The target is a CENP-V/GFA domain-containing protein from Sphingomonadales.

Target sequence: MTEAVRHASCRCGQVRMTCTGEPIRVSVCHCRECKARSGSAFAAQVRFPAGQVRINGEEKAKMWQYTGASGNTADFFFCGTCGSGVWYRARPYHDAYAIPLGNFEPGHGFVPDYSVYEERMEPWVSIAGDGIEHYD

Starting nanobody, numbered sequentially along the chain: EVQLVESGGGLVQPGGSLRLSCAASGFTFSRYEMSWVRQAPGKGLEWVSYISNKRNVTNYADSVKGRFTISRDNSKNTLYLQMNSLRAEDTASYYCARVSVKEPGYDVWGQGTLVTVSS

Modelled complex:
Amino acid sequence: MTEAVRHASCRCGQVRMTCTGEPIRVSVCHCRECKARSGSAFAAQVRFPAGQVRINGEEKAKMWQYTGASGNTADFFFCGTCGSGVWYRARPYHDAYAIPLGNFEPGHGFVPDYSVYEERMEPWVSIAGDGIEHYD
Amino acid sequence: EVQLVESGGGLVQPGGSLRLSCAASGFTFSRYEMSWVRQAPGKGLEWVSYISNKRNVTNYADSVKGRFTISRDNSKNTLYLQMNSLRAEDTASYYCARVSVKEPGYDVWGQGTLVTVSS
């Protein structure tokens, strides 16, 4: 059986992620923090086990650590040249990469499993698709 | 009340096997991704295994691949970890953890069950 291969990168192409196989989770988040960090009406991300992700140009990424209200910490990486967010990793379980969905080359085929903080969703936005679970 | 309760830990010789169980209650178990996380004495937390609720996917830390198998029975609200070919370095408290839907990380933890692998 041939495993899928998908490619993602920052805008300038210096930081690149090659993902094999299938993700373990695809999510959309409407919370204030995700809007702020993405600069978008919502953030969407794709989570792959670390063993399925190969990173080129990692030395060009910068890191910013965030601790949320619940005390959970995540390390957010972005390209030091173009500013694109490239992945983040939650602690303590850390053996997965969460990659912005928009960084993947077209044709990736990802569909969200979850849409969360929909109480904060912009009024003109709707997240549609069979099987998507919606949370406020 | 949301709870996760692990069982099945104990003393086992190297090369032996154990099966851990995690009983879930107080929430819709089938709607949540789950993991096993372990903590060796005096060490930090180490993720061991993950099982999805929606994508029929499992995954494992490199240190346990081929030896451990995660599974779930949604009709019994139970998560399992079958541990084979146990080694001394597998000695740890093993925790069942519910993956948070809304935030990075885990939002519910069990109390842990101790596995000791020793001659």

Every structure and change in binding described here is predicted, not measured.

## Step 1

The edits are p.Val99Asp and p.Lys102Arg, in the binder's CDR3. Val99 grazes target Arg25, while Lys102 rests against target Val116 and Tyr117 and hydrogen-bonds to the Asp136 backbone. With these edits, the binder is predicted to grip the target better and becomes the incumbent.

Asp99 hydrogen-bonds to target Tyr93 and His94, and Arg102 keeps the Tyr117 and Asp136 contacts. Replacing an underused valine with a hydrogen-bond acceptor plausibly helps, though neither edit is tested alone.

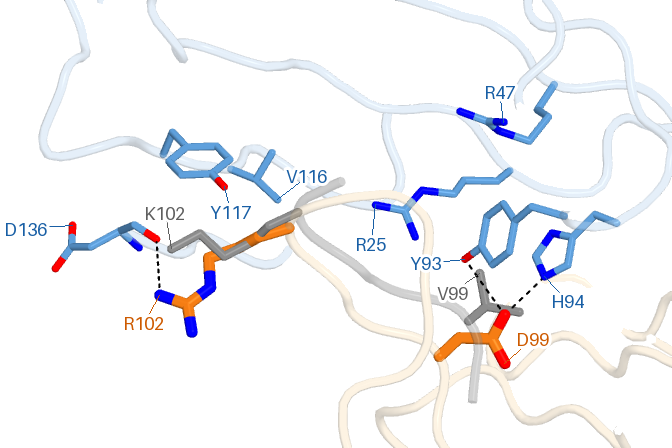
Binder edits p.Val99Asp and p.Lys102Arg, old side chains gray and new orange, with target residues including Tyr93, His94 and Tyr117 in blue. The close-ups each come from a single predicted structure, whose polar contacts are dashed; some don't hold up in repeat predictions, and the text doesn't count them.

## Step 2

Next come p.Glu103Asp and p.Pro104Glu. Glu103 only brushes target Tyr117, and Pro104 lies against target Ala90 and Tyr93. Predicted binding after these edits improves, and both carry forward.

In a shifted pose, Asp103 forms salt bridges with target Arg47 and Arg91, while Glu104 leans on Tyr117 and hydrogen-bonds to it. Binder Glu33 also gains a bridge to Arg47. Matching acids to this basic patch may explain the gain.

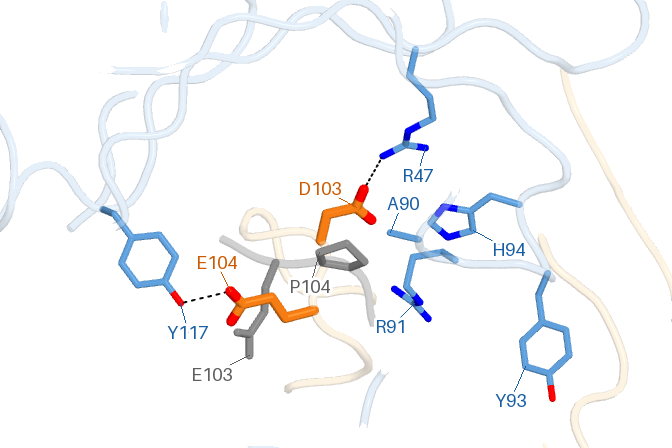
Edits p.Glu103Asp and p.Pro104Glu, with target Arg47, Arg91 and Tyr117.

## Step 3

This step pairs p.Arg102Leu with p.Asp103Glu. Arg102 now forms a salt bridge with target Glu119 besides touching Tyr117 and Asp136; Asp103 pairs with target Arg47 and Arg91. The computed binding call is much weakened relative to the incumbent, which stays.

Leu102 contacts target Val116 and Tyr117, and Glu103 scarcely reaches Tyr117. Losing salt bridges at both positions is the likely cost, even though glutamate preserves the negative charge.

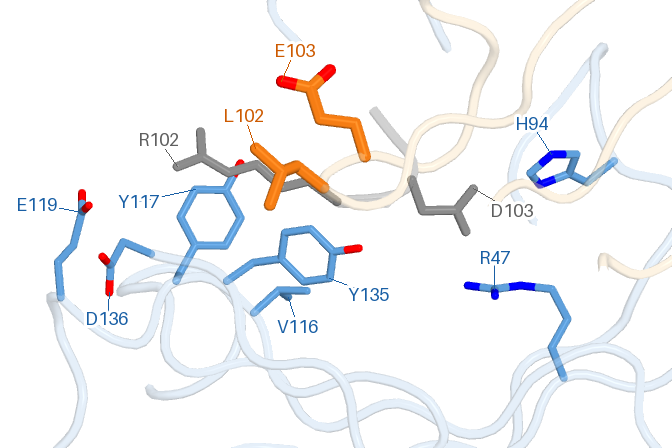
Edits p.Arg102Leu and p.Asp103Glu, with target Arg47, Tyr117 and Glu119.

## Step 4

The edits are p.Arg102Val and p.Gly105Trp. Arg102 holds target Tyr117, Glu119 and Asp136, while Gly105 skims target Arg91. The pair is flagged for a large predicted affinity loss and is dropped.

The variant cannot be placed reliably on the target, so its contacts are unknown. Lost charge and added bulk are both possible causes.

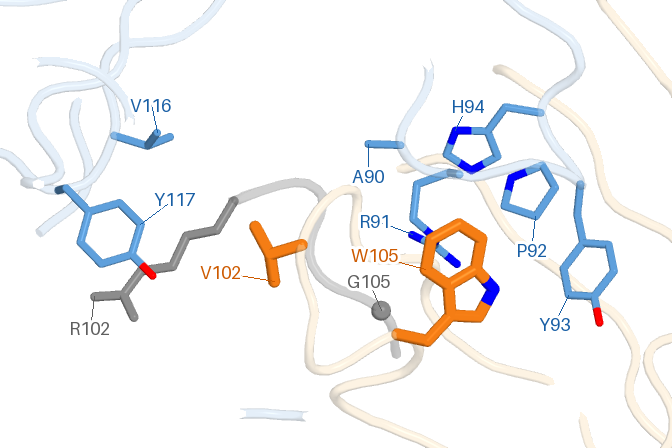
Edits p.Arg102Val and p.Gly105Trp laid onto the earlier pose, with target Arg91, Tyr93 and Tyr117.

## Step 5

Here p.Val101Trp accompanies p.Gly105Tyr. Val101 nestles against target Tyr114, Val116 and Tyr135, its backbone hydrogen-bonded to Arg25; Gly105 grazes target Arg91. Edited this way, the binder is expected to bind less strongly, so the incumbent stands.

Trp101 contacts target Val116, Tyr117 and Tyr135 but loses the Arg25 bond, and Tyr105 meets target Asn72. The pose moves, perhaps to accommodate the larger rings.

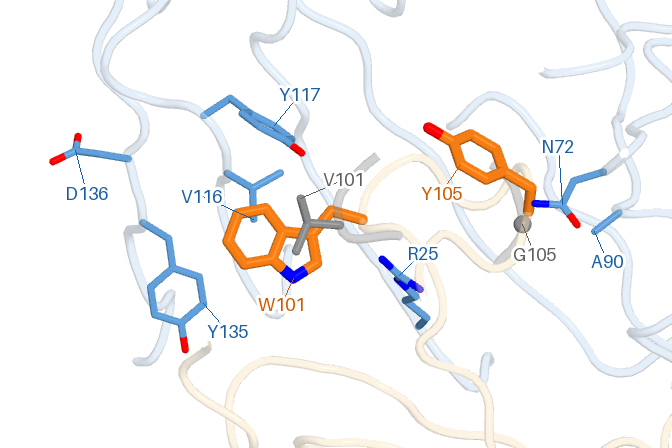
Edits p.Val101Trp and p.Gly105Tyr, the old binder laid onto the new pose, with target Arg25, Asn72 and Tyr135.

## Step 6

The edits are p.Arg102His and p.Glu104Val. Both old residues touch target Tyr117, and Arg102 also reaches target Glu119 and Asp136. For this variant, predicted affinity falls far below that of the incumbent, which is retained.

His102 keeps only Tyr117, while Val104 sits against target Ala90. Histidine is shorter and mostly neutral, and valine's side chain cannot hydrogen-bond, so missing polar contacts probably matter.

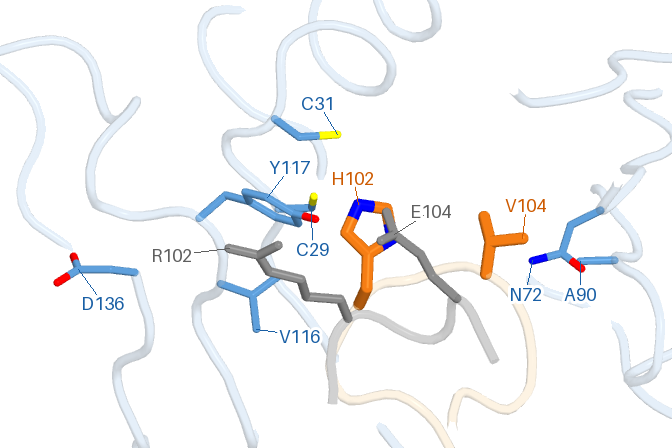
Edits p.Arg102His and p.Glu104Val, with target Ala90, Tyr117 and Asp136.

## Step 7

This step combines p.Asn59Tyr, in CDR2, with p.Gly105Ala. Asn59 hydrogen-bonds to the backbone of target Tyr93, and Gly105 brushes target Arg91. With these edits, the modelled binder grips the target worse, and neither is kept.

Tyr59 touches target Ile24, Pro49 and Asp95, hydrogen-bonding to His94 and the Asp95 backbone. Ala105 makes little contact. The binder repositions and its Glu33 loses the bridge to target Arg47, so losses elsewhere may outweigh the local gains.

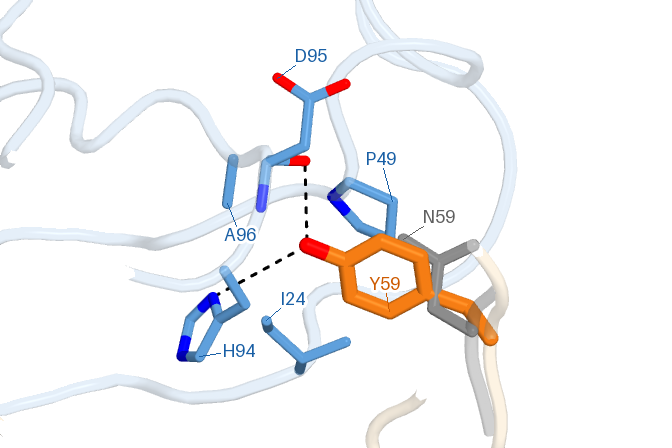
Edit p.Asn59Tyr, the old binder laid onto the new pose, with target Pro49, His94 and Asp95.

## Step 8

Next are p.Asn59His and p.Glu104Pro, replacing hydrogen-bond partners of the target's Tyr93 backbone and Tyr117, respectively. Computed binding after these edits deteriorates, leaving the incumbent in place.

His59 reaches target Pro49 and the Asp95 backbone, and Pro104 returns to target Ala90. Binder Glu33 and Asp99 lose bridges to target Arg47 and Arg91, suggesting that the altered pose suits the basic patch less well.

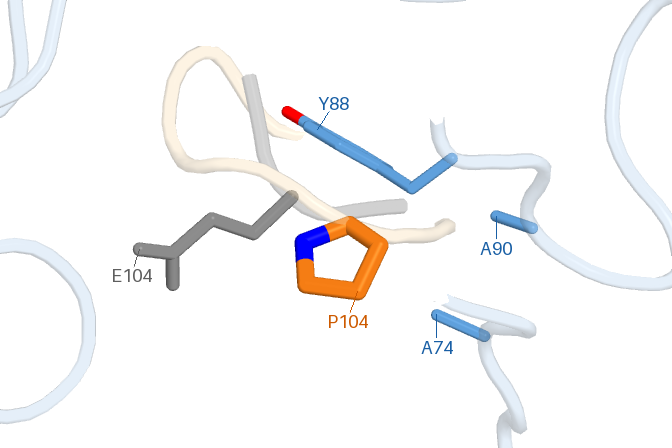
Edit p.Glu104Pro, the old binder laid onto the new pose, with target Ala74, Tyr88 and Ala90.

## Step 9

The edits are p.Arg31Asp in CDR1 and p.Tyr106Trp in CDR3. Arg31 contacts target Tyr114 and forms a salt bridge with Glu133; Tyr106 hardly reaches target Arg91 and Tyr93. The computed binding call is improved, making this variant the incumbent.

Asp31 retains a backbone hydrogen bond to Tyr114 and adds a bond to target Tyr135. Trp106 lies against Tyr93 and hydrogen-bonds to it, while binder Lys54 gains a bridge to target Asp113. Together these may offset placing Asp31 near the like-charged Glu133.

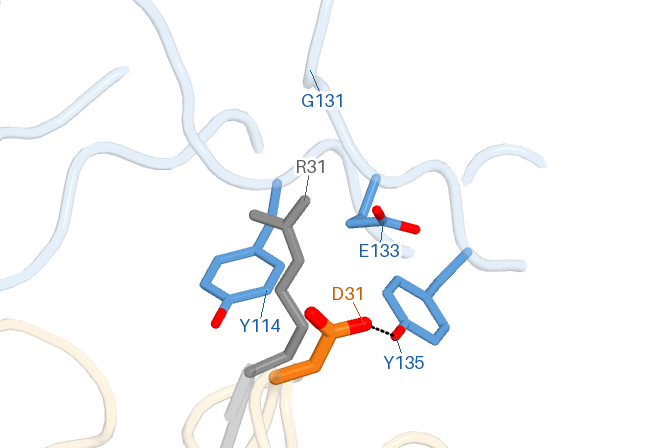
Edit p.Arg31Asp, with target Tyr114, Glu133 and Tyr135.

## Step 10

Here p.Asp31Ala joins p.Arg102Asn. Asp31 bonds to target Tyr114 and Tyr135, and Arg102 to target Tyr117, Glu119 and Asp136. The prediction flags a large affinity loss, and the pair is discarded.

Ala31 rests on Tyr135, while Asn102 moves to target Cys31. Any relief of charge repulsion at binder position 31 seems too small to repay the lost hydrogen bonds and salt bridges.

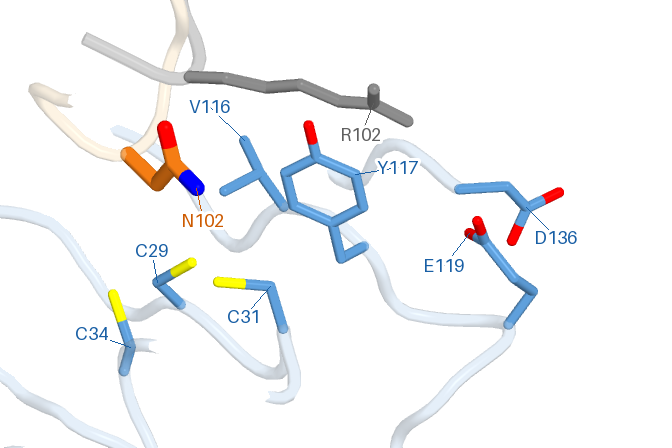
Edit p.Arg102Asn, with target Cys31, Tyr117 and Glu119.

## Step 11

The edits are p.Glu33Gln, in CDR1, and p.Val101Tyr. Glu33 pairs with target Arg47; Val101 contacts target Arg25, Tyr114, Val116 and Tyr135. If edited this way, the binder is expected to bind far less strongly, so the incumbent remains.

No dependable pose emerges to explain the result. Neutralizing the acid or crowding the valine's site could each contribute.

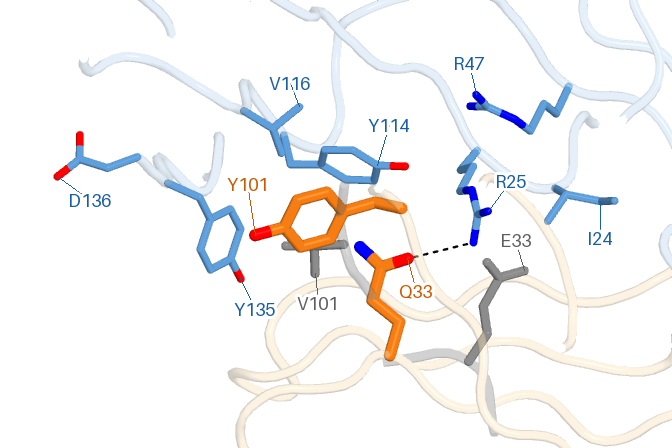
Edits p.Glu33Gln and p.Val101Tyr, with target Arg47, Tyr114 and Tyr135.

## Step 12

CDR2 receives p.Tyr50Phe and p.Arg55Tyr. Tyr50 lies against target Tyr93 and His94, and Arg55 hydrogen-bonds to target Gln52 and the Glu22 backbone. For this variant, predicted affinity falls sharply, and neither edit carries forward.

Phe50 trades Tyr93 for target Ile24. Tyr55 spreads over target Glu22, Pro23 and Ile24 and bonds to Asp113. Binder Glu33 and Lys54 switch salt-bridge partners, so the extra packing may come at the price of a poorer overall fit.

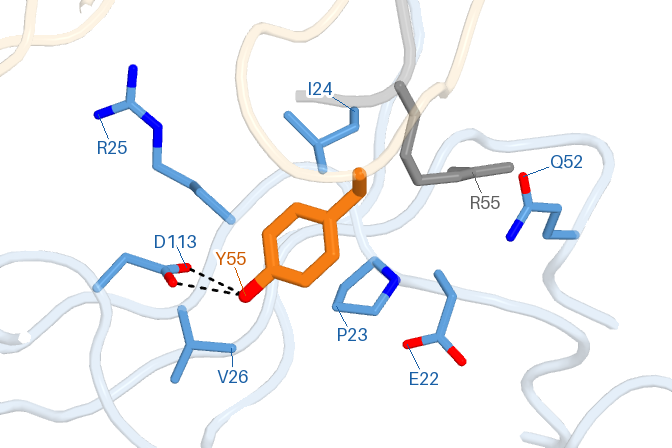
Edit p.Arg55Tyr, with target Glu22, Gln52 and Asp113.

## Step 13

Next come p.Val101Ile and p.Gly105Ala. Val101 sits against target Tyr114, Val116 and Tyr135 with a backbone bond to Arg25; Gly105 skims target Arg91 and Tyr93. With these edits, the predicted grip is far worse, and the incumbent holds.

Ile101 keeps the packing but loses the Arg25 bond, and Ala105 meets Tyr93. Binder Asp103 also loses its bridge to target Arg47. Even small additions may displace this loop.

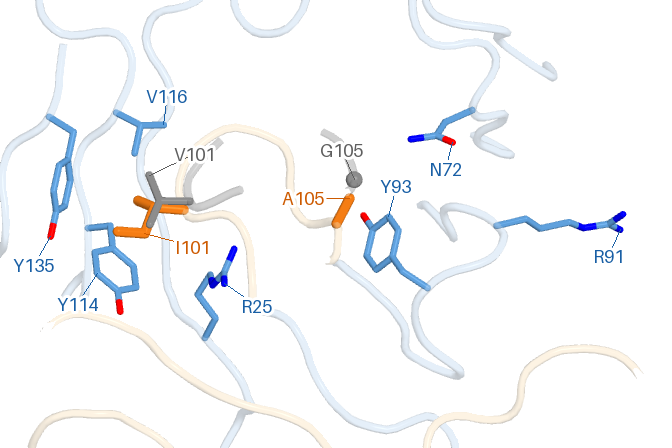
Edits p.Val101Ile and p.Gly105Ala, with target Arg25, Tyr93 and Tyr114.

## Step 14

The edits are p.Tyr50Lys and p.Asp99Pro. Both old residues engage target Tyr93 and His94, with Asp99 supplying hydrogen bonds. Modelled binding after these edits deteriorates greatly, and both are dropped.

The pose is too uncertain to read contacts from. Possibly proline distorts the loop while removing its hydrogen bonds, or lysine is repelled by the target's arginines.

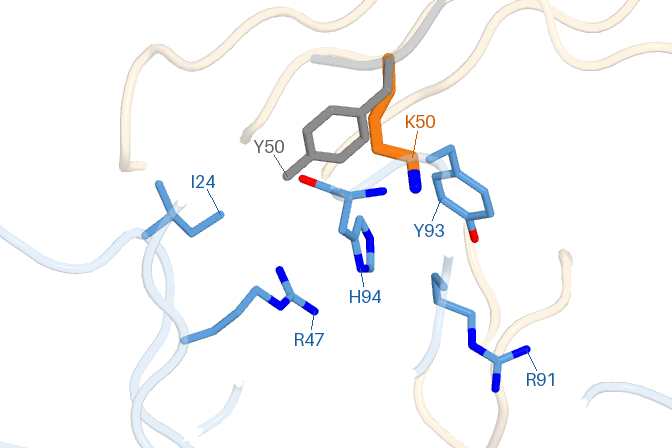
Edit p.Tyr50Lys laid onto the earlier pose, with target Arg47, Tyr93 and His94.

## Step 15

This step pairs p.Tyr32Phe, in CDR1, with p.Arg55Tyr. Tyr32 grazes target Tyr135, and Arg55 bonds to target Glu22 and Gln52. The computed binding call is greatly weakened relative to the incumbent, which stays.

Phe32 remains peripheral, Tyr55 repeats its step 12 contacts, and binder Tyr50, Asn59 and Asp99 lose interactions with target Tyr93. The recurring loss points toward Tyr55, although it is never tested alone.

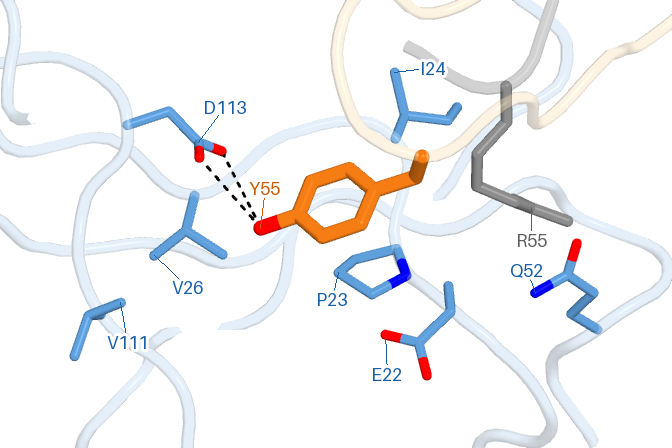
Edit p.Arg55Tyr, with target Pro23, Ile24 and Asp113.

## Step 16

The edits are p.Glu104Leu and p.Gly105Pro. Glu104 hydrogen-bonds to target Tyr117, and Gly105 brushes target Arg91 and Tyr93. The flag is a large predicted affinity loss, so neither is adopted.

Leu104 scarcely reaches Tyr117, Pro105 contacts target Asn72, and binder Glu33 and Lys54 lose their salt bridges. A missing hydrogen bond and a stiffer loop could both unsettle the pose.

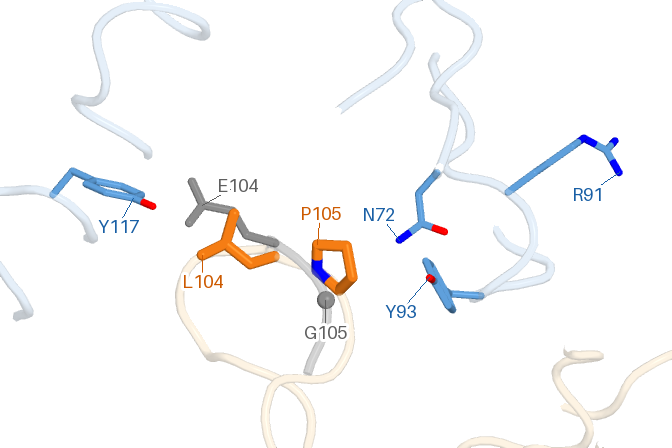
Edits p.Glu104Leu and p.Gly105Pro, with target Asn72, Tyr93 and Tyr117.

## The resulting design

The best design comes from step 9 and carries p.Arg31Asp, p.Val99Asp, p.Lys102Arg, p.Glu103Asp, p.Pro104Glu and p.Tyr106Trp. It is predicted to bind far better than the start, with a confidently modelled interface.

Final sequence: EVQLVESGGGLVQPGGSLRLSCAASGFTFSDYEMSWVRQAPGKGLEWVSYISNKRNVTNYADSVKGRFTISRDNSKNTLYLQMNSLRAEDTASYYCARDSVRDEGWDVWGQGTLVTVSS

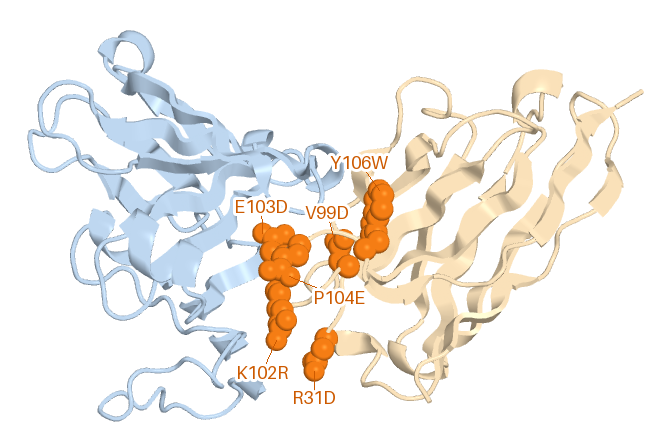
The whole final complex, target pale blue and binder pale orange, with side chains that differ from the start as orange spheres.

## What this target wants

Because edits come in pairs, preferences at single positions are inferences. The predictions favor an acidic CDR3 with specific partners: Asp99 for target Tyr93 and His94, Glu104 for target Tyr117, and Asp103, alongside CDR1's Glu33, for target Arg47. Binder position 102 favors arginine, whose long, positive side chain spans target Tyr117, Glu119 and Asp136.

Around target Tyr93, the favored binder places aromatic Trp47, Tyr50 and Trp106, with Asn59 bonding to the backbone. Compact Val101 fits against target Tyr114, Val116 and Tyr135. Binder Asp31, Lys54 and Arg55 add polar links to target Tyr135, Asp113 and Gln52, respectively.

The predictions disfavor variants that enlarge binder Val101, replace Gly105, remove the charge at 102 or 104, or put tyrosine at 55. Extra local packing is best avoided when it shifts the binder away from its existing salt bridges and hydrogen bonds.